The binder, an antibody Fv, covered a patch of an HMA domain-containing protein from Bacteroidota where a helix lies beside β-strands and their adjoining loops. This surface combines small hydrophobic side chains and an accessible strand edge with several acidic residues, an arginine and a histidine.

Target sequence: MIEVFKTNVQEAAHSEMIVGRLLEHFPNSVISFDLEDCDKILRIHAAVISNHKIIEVLNSHGFHCEVLP

Starting design: VH: EVQLVESGGGLVQPGGSLRLSCAASGFSLSGYFMNWVRQAPGKGLEWVGEIRSKLFSYTTHYAESVKGRFTISRDDSKNSLYLQMNSLKTEDTAVYYCARSKYRISRDNPYPIAMGPWGQGTTVTVSS VL: DIVMTQTPLSLSVTPGQPASISCKSSQSVVNDFGENFLNWVLQKPGQSPQRLIYEVSNRASGVPDRFSGSGSGTDFTLKISRVEAEDVGVYYCMQGLGPPTFGQGTKLEIK

Computed backbone of the complex, before any changes:
């Protein structure tokens, strides 16, 4: 399944740190940020995804994160 | 206004060495994979190698044609990428470009999904 | 190494007419998640390469919608619906599943 989130992550170094944290919770996933998009898109592709856990990870590092429909 | 500017190209004899630089502006190198790609006169594009981000321990990978002779390094605090070229051959004559990669990350592999922006290139001529 | 083979290697097109370029890989460029890592790069005369299309069909910023990409697995196509004078240059496909490799290039000219 693929889930897509709007974020306010601006810098690639921050996006990479967040991806590292997300991989700790979702080790069998493929994750990317599109920082060229105005919504600073986080994309995660995995067999099982917890949107609440993803949002919690970003929020705990000071970033906004909301599900895109 | 993202830019990459290569420098350090020139004329060198076979067996010699050169060090190329790539200065980034308008973005931080931190968190990106970076590549060197070359183009021999009248020929197509050839990937030379990559250097990965801090998340992947700055590991490097090289095309077989340059392995053991070329070394890629980076200094994220100076926003710069480097290519050390040793034991140069006439076949290494080319325009050398640096290029940024977007990538998608898995635990086992990062996947480059786009290569660009590209620099203007710097010319290396290896000739007697 | 994954070998990328482009056809044709040279293409001469009347302005306003369509163009099509084929790229075939020696092995699948699909990851374990079913994602295809095929890109197209354009090098205009006297210029450095520039992004054109990534992940098969996504146009890079500023690329006109007359450019489209398609395909999967080992067979990929770049199409230009109506060629314009500014489209001249060499088109390269590139795979990113393994160590990056480029096709030989297809030179597009206006006749």

The target's helix contributed residues including A12, E16 and V19, its strands V30, I31, D34, R43 and H45, and its loops P27 and E36. Numbering runs sequentially along each chain and follows no antibody scheme. All structures were predicted, and every statement about binding was computed from their interfaces rather than measured.

## Step 1: heavy-chain I113→L

Heavy-chain I113, in CDR-H3, had no consistent contact with the target, and its mutation to leucine was predicted to be harmless. The leucine made no lasting contact either, while heavy-chain R107 lost its packing against target P27 at no apparent cost. The starting design was kept.

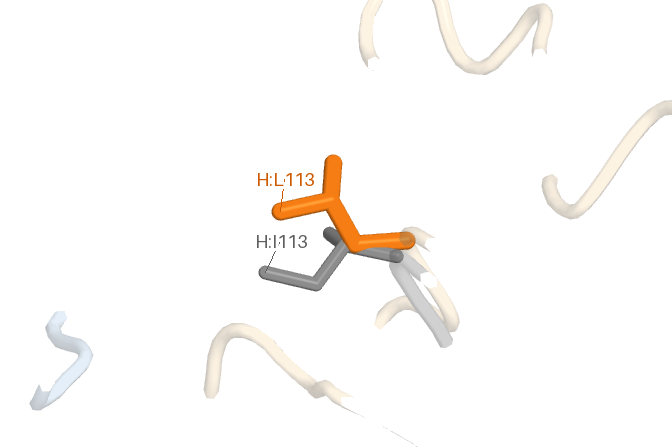
Heavy-chain I113→L, with the old side chain gray and the new one orange; target residues, blue in close-ups, are too distant to appear here. These views use one predicted model apiece and draw its polar contacts as dashes; the discussion ignores those that don't recur across predictions.

## Step 2: heavy-chain S53→R

Arginine replaced heavy-chain S53, a CDR-H2 residue hydrogen-bonded to target E16. The modelled interface deteriorated sharply, and the variant could not be placed reliably. Although arginine can pair with glutamate, it was probably too long for a position so close to the helix.

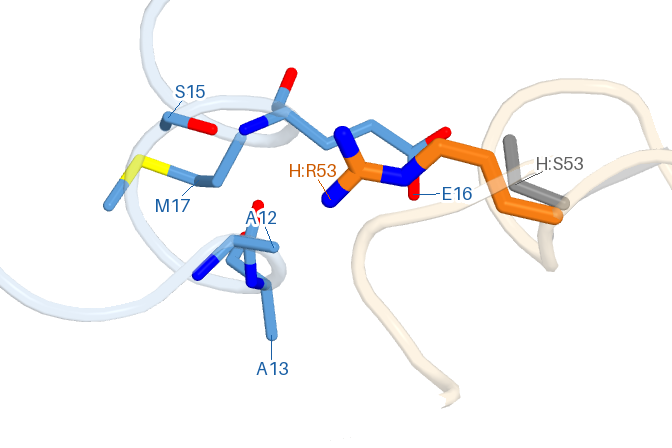
Heavy-chain S53→R, overlaid on the earlier pose beside target A12, A13, S15, E16 and M17.

## Step 3: heavy-chain R107→L

In CDR-H3, heavy-chain R107 rested against target P27. With leucine there, the Fv was predicted to bind far worse and had no dependable binding mode. The P27 contact hardly explains this, since it had vanished harmlessly in step 1. The loop may need a polar or charged residue here.

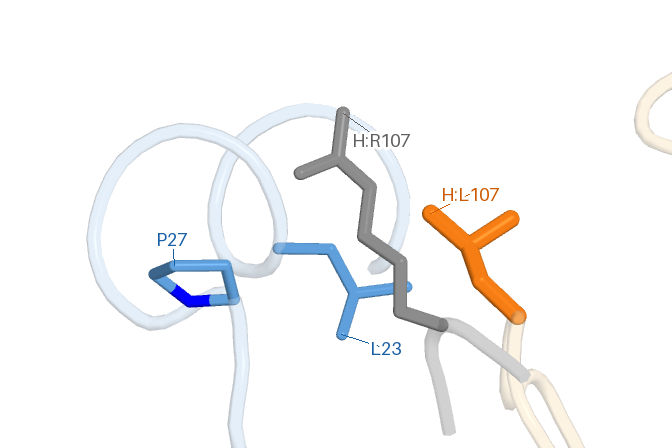
Heavy-chain R107→L, overlaid on the earlier pose near target L23 and P27.

## Step 4: heavy-chain R100→E

This mutation reversed the charge of heavy-chain R100, which formed a salt bridge from CDR-H3 to target E36. It was expected to reduce affinity greatly. No trustworthy complex emerged, plausibly because the two glutamates would repel each other.

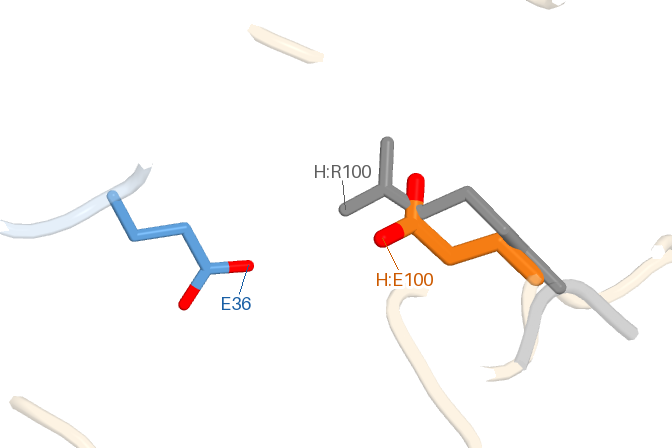
Heavy-chain R100→E with target E36.

## Step 5: heavy-chain R100→K

The same heavy-chain arginine, paired with target E36, was next changed to lysine. Predicted binding stayed about level. Lysine preserved the salt bridge, although light-chain F33 stopped packing against target H45. Together with step 4, this suggests that positive charge mattered more than arginine's shape. The starting design remained the best design so far.

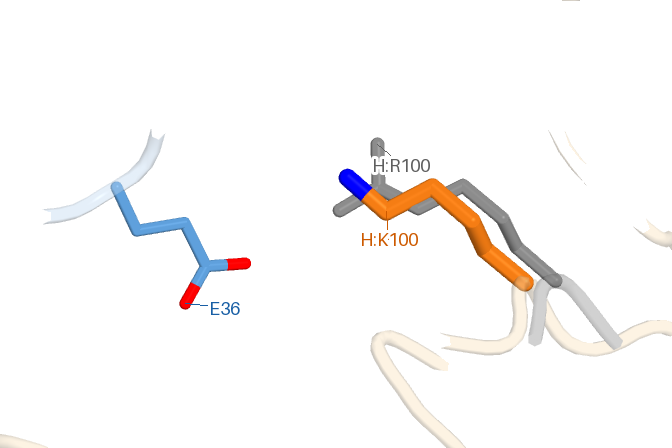
Heavy-chain R100→K with target E36.

## Step 6: light-chain F33→G

Light-chain F33, in CDR-L1, lay across target N28, S29, V30 and H45. Replacing it with glycine was predicted to be very harmful, and left the binding orientation uncertain. Losing the ring probably removed a broad packing surface, and glycine may also have loosened the loop.

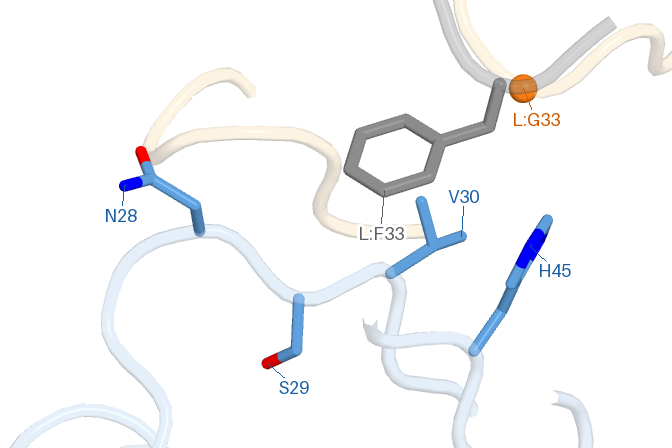
Light-chain F33→G with target N28, S29, V30 and H45.

## Step 7: light-chain E35→I

Isoleucine took the place of light-chain E35, a CDR-L1 residue with a salt bridge to target R43 and a hydrogen bond to target H45. The variant was predicted to bind much worse, with no convincing placement. Isoleucine can make neither interaction. The glutamate may also have eased repulsion between target R43 and the nearby heavy-chain R104.

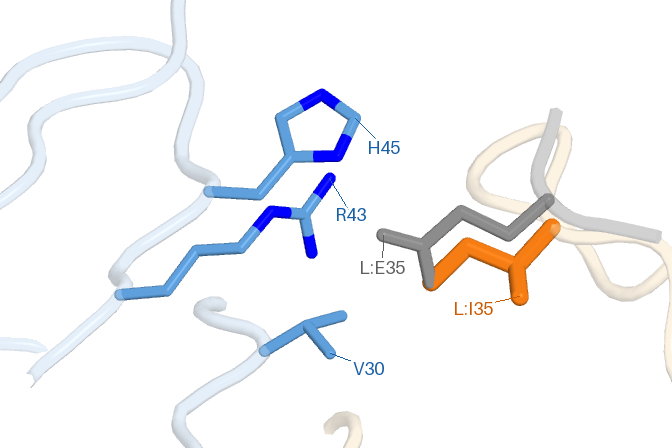
Light-chain E35→I with target V30, R43 and H45.

## Step 8: heavy-chain S53→Y

Heavy-chain S53, the hydrogen-bond partner of target E16, was changed to tyrosine. A large loss of affinity was predicted, and the arrangement of the complex was unclear. Tyrosine keeps a hydroxyl but carries it on a bulky ring, so, like arginine, it probably did not fit.

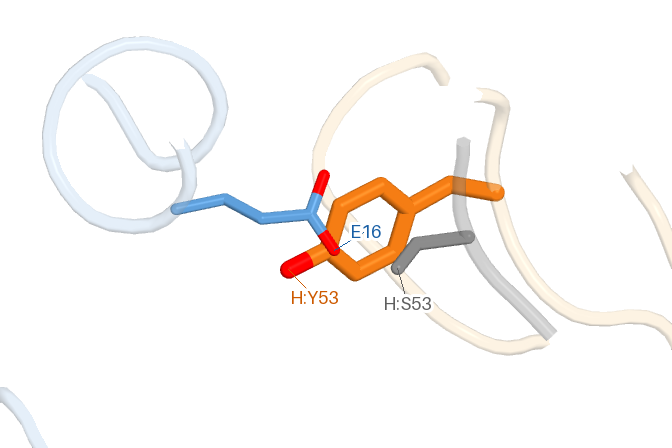
Heavy-chain S53→Y, overlaid on the earlier pose beside target E16.

## Step 9: heavy-chain I105→M

Heavy-chain I105, in CDR-H3, packed against target V19 while its backbone hydrogen-bonded to that of target I31. With methionine, the modelled interface deteriorated severely, leaving no reliable structure to inspect. A flexible, unbranched side chain may have anchored this stretch of backbone less well.

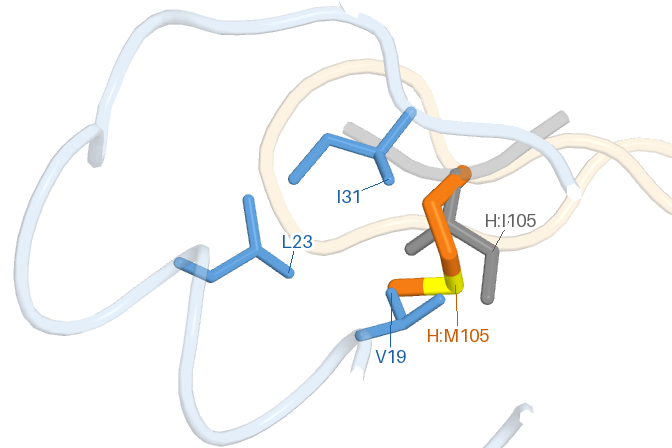
Heavy-chain I105→M with target V19, L23 and I31.

## Step 10: heavy-chain P112→I

Heavy-chain P112, a CDR-H3 residue without persistent target contact, became isoleucine. This was expected to enhance affinity greatly, and the variant became the best design so far. Isoleucine also stayed off the target, but heavy-chain S106 gained packing against target V30, and the backbones of heavy-chain S30 and target A13 formed a hydrogen bond. The effect was probably indirect: replacing the rigid proline may have let the loop settle more favorably.

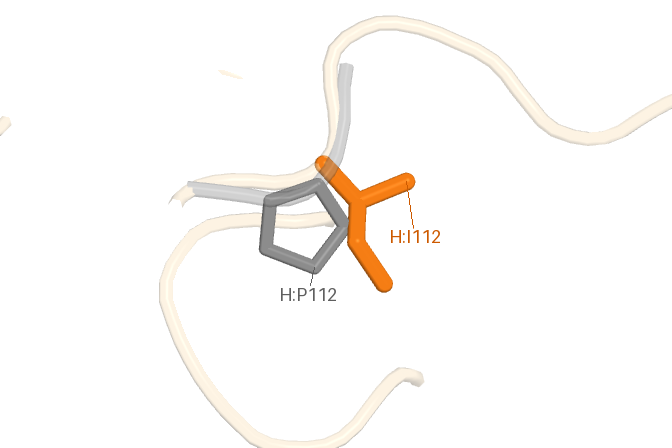
Heavy-chain P112→I, with no target residue near enough to be drawn.

## Step 11: light-chain F33→L

On this new background, leucine replaced light-chain F33, which covered target N28, S29, V30 and H45. The Fv was predicted to bind far worse. Leucine reached only V30 and H45, while heavy-chain S30 lost its bond to target A13 and heavy-chain R104 its packing against target I31. Taken with the glycine result, this points to a need for the ring's broad, flat surface.

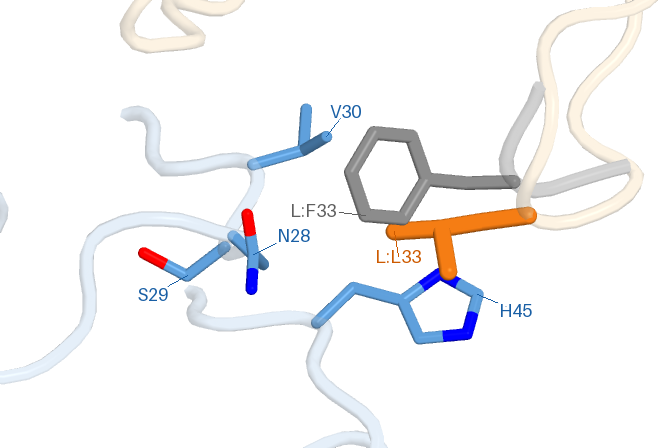
Light-chain F33→L with target N28, S29, V30 and H45.

## Step 12: heavy-chain S30→L

Heavy-chain S30, in CDR-H1, shared a backbone hydrogen bond with target A13. Its mutation to leucine left the modelled interface about as good as before and was not carried forward. Packing against A13 replaced the hydrogen bond, apparently an even trade.

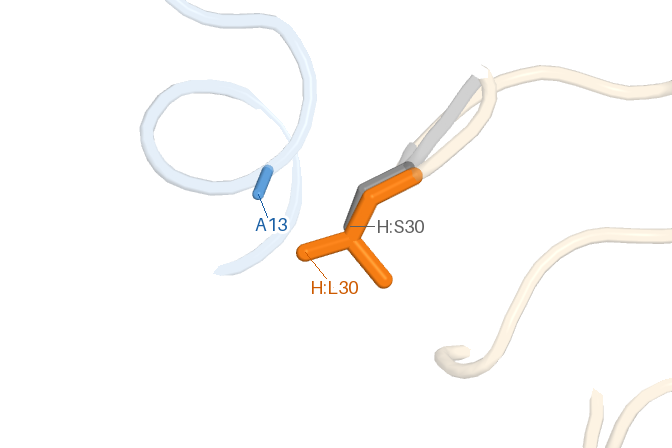
Heavy-chain S30→L with target A13.

## Step 13: heavy-chain L55→W

Tryptophan replaced heavy-chain L55, a CDR-H2 residue leaning on target E16. The mutation was predicted to be harmful. The ring touched both E16 and G20 on the target, and heavy-chain Y103 gained packing against E16. However, heavy-chain S30 and R107 lost their contacts with target A13 and P27, respectively, so the added bulk may have shifted the Fv unfavorably.

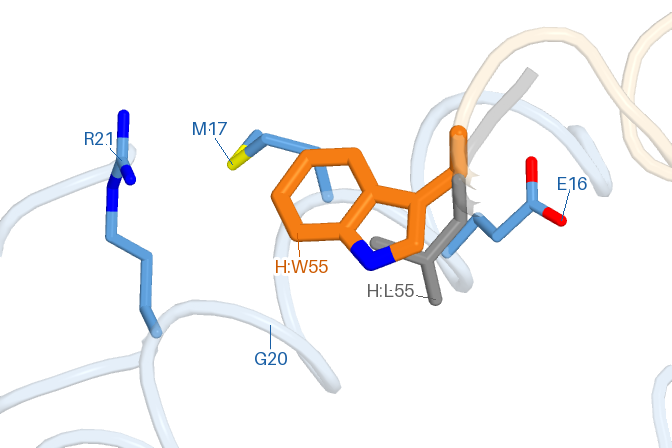
Heavy-chain L55→W with target E16, M17, G20 and R21.

## Step 14: heavy-chain K102→N

Heavy-chain K102, in CDR-H3, formed salt bridges with target D34 and E36. Asparagine there was expected to leave affinity largely unchanged and was not adopted. It only grazed E36, while heavy-chain I105 gained packing against target L23. Either the salt bridges contributed little, as is common for exposed ones, or the new packing offset their loss.

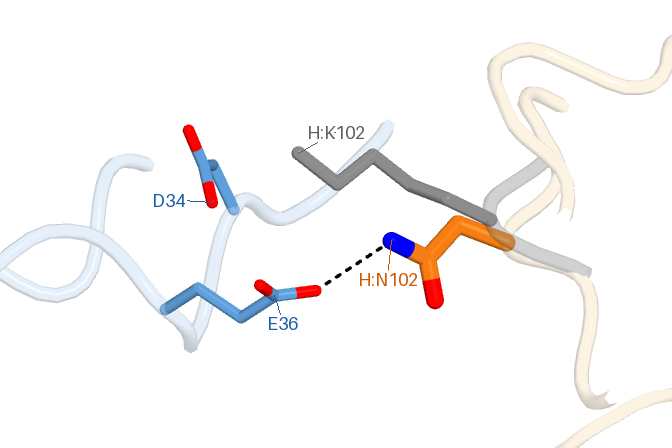
Heavy-chain K102→N with target D34 and E36.

## Step 15: heavy-chain F33→A

Heavy-chain F33, in CDR-H1, only brushed target E16 before being trimmed to alanine. The modelled interface improved, making this the best design so far. Alanine had no regular target contact, and heavy-chain S30, K102 and Y103 lost their polar bonds to target A13, E36 and E16, respectively. The contacts do not explain the gain, though relief of crowding is possible.

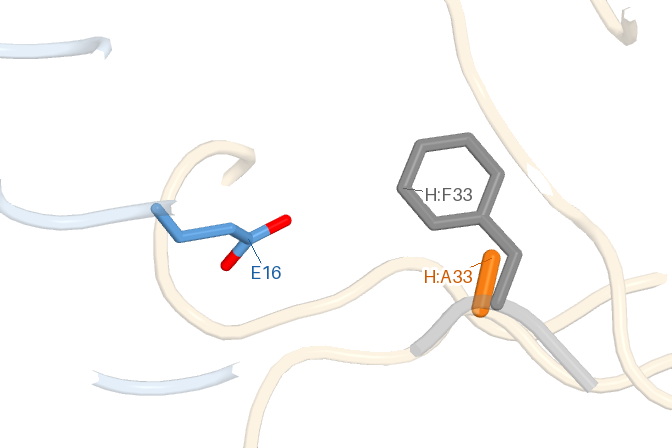
Heavy-chain F33→A with target E16.

## Step 16: heavy-chain S106→R

Arginine was substituted for heavy-chain S106, which sat against target V30 from within CDR-H3. This was expected to reduce affinity steeply, and the Fv's position became uncertain. A long, positive side chain probably lacked room and may have been repelled by target R43.

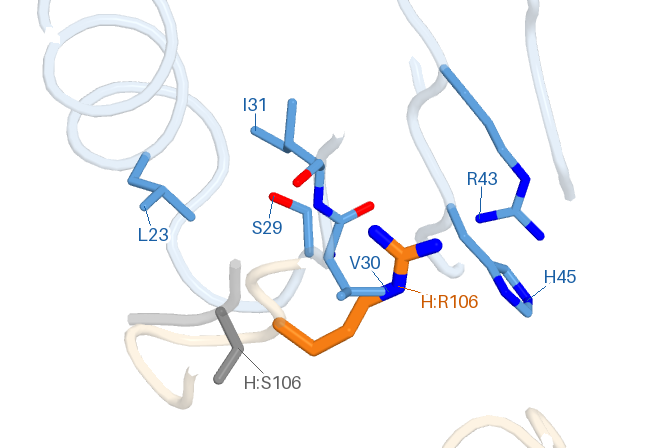
Heavy-chain S106→R, overlaid on the earlier pose among target L23, S29, V30, I31, R43 and H45.

## Step 17: heavy-chain I105→L

Heavy-chain I105, still against target V19 and backbone-bonded to target I31, was changed to leucine. The mutation was predicted to be harmless but offered no clear gain, so isoleucine stayed. Both contacts survived. The contrast with methionine, tried on an earlier background, suggests a preference for branched hydrophobic side chains.

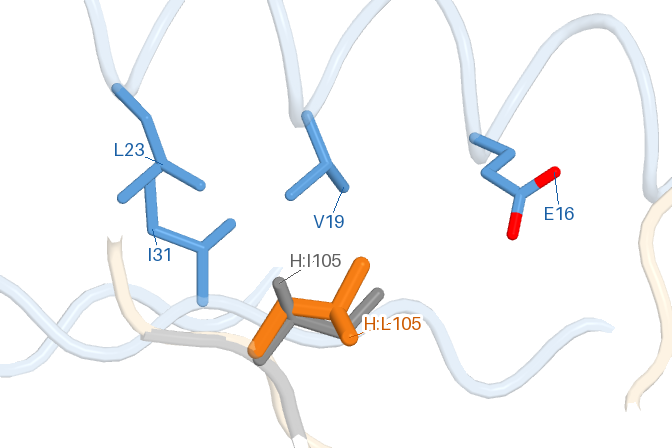
Heavy-chain I105→L with target E16, V19, L23 and I31.

## What the predictions favor

The best design overall was that of step 15, heavy-chain F33→A/P112→I, which was predicted to bind far better than the start and had a confidently modelled interface.

Final design: VH: EVQLVESGGGLVQPGGSLRLSCAASGFSLSGYAMNWVRQAPGKGLEWVGEIRSKLFSYTTHYAESVKGRFTISRDDSKNSLYLQMNSLKTEDTAVYYCARSKYRISRDNPYIIAMGPWGQGTTVTVSS VL: DIVMTQTPLSLSVTPGQPASISCKSSQSVVNDFGENFLNWVLQKPGQSPQRLIYEVSNRASGVPDRFSGSGSGTDFTLKISRVEAEDVGVYYCMQGLGPPTFGQGTKLEIK

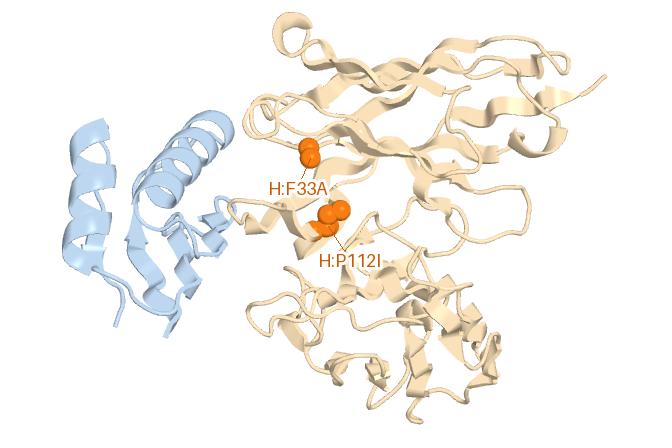
The final complex, with the target pale blue, the binder pale orange and the side chains of heavy-chain F33→A/P112→I as orange spheres.

The predictions favor a binder that lays CDR-H3 along the backbone of target I31, with isoleucine or leucine at heavy-chain 105 against target V19. They also favor an aromatic ring at light-chain 33 over target N28 to V30 and H45, an acid at light-chain 35 facing target R43, and a positive charge at heavy-chain 100 facing target E36. Arginine is preferred over leucine at heavy-chain 107, whereas heavy-chain 30, 102 and 113 tolerated the substitutions tried.

Heavy-chain 53 and 106 appear to need small side chains, and heavy-chain 55 a moderate one. Both predicted gains, alanine at heavy-chain 33 and isoleucine at heavy-chain 112, came at positions with little or no target contact, which suggests that the seating of the loops matters too. The changes to avoid, by these predictions, are adding bulk at close-fitting positions, shrinking the light-chain ring, and breaking the charge pairs made by heavy-chain 100 and light-chain 35.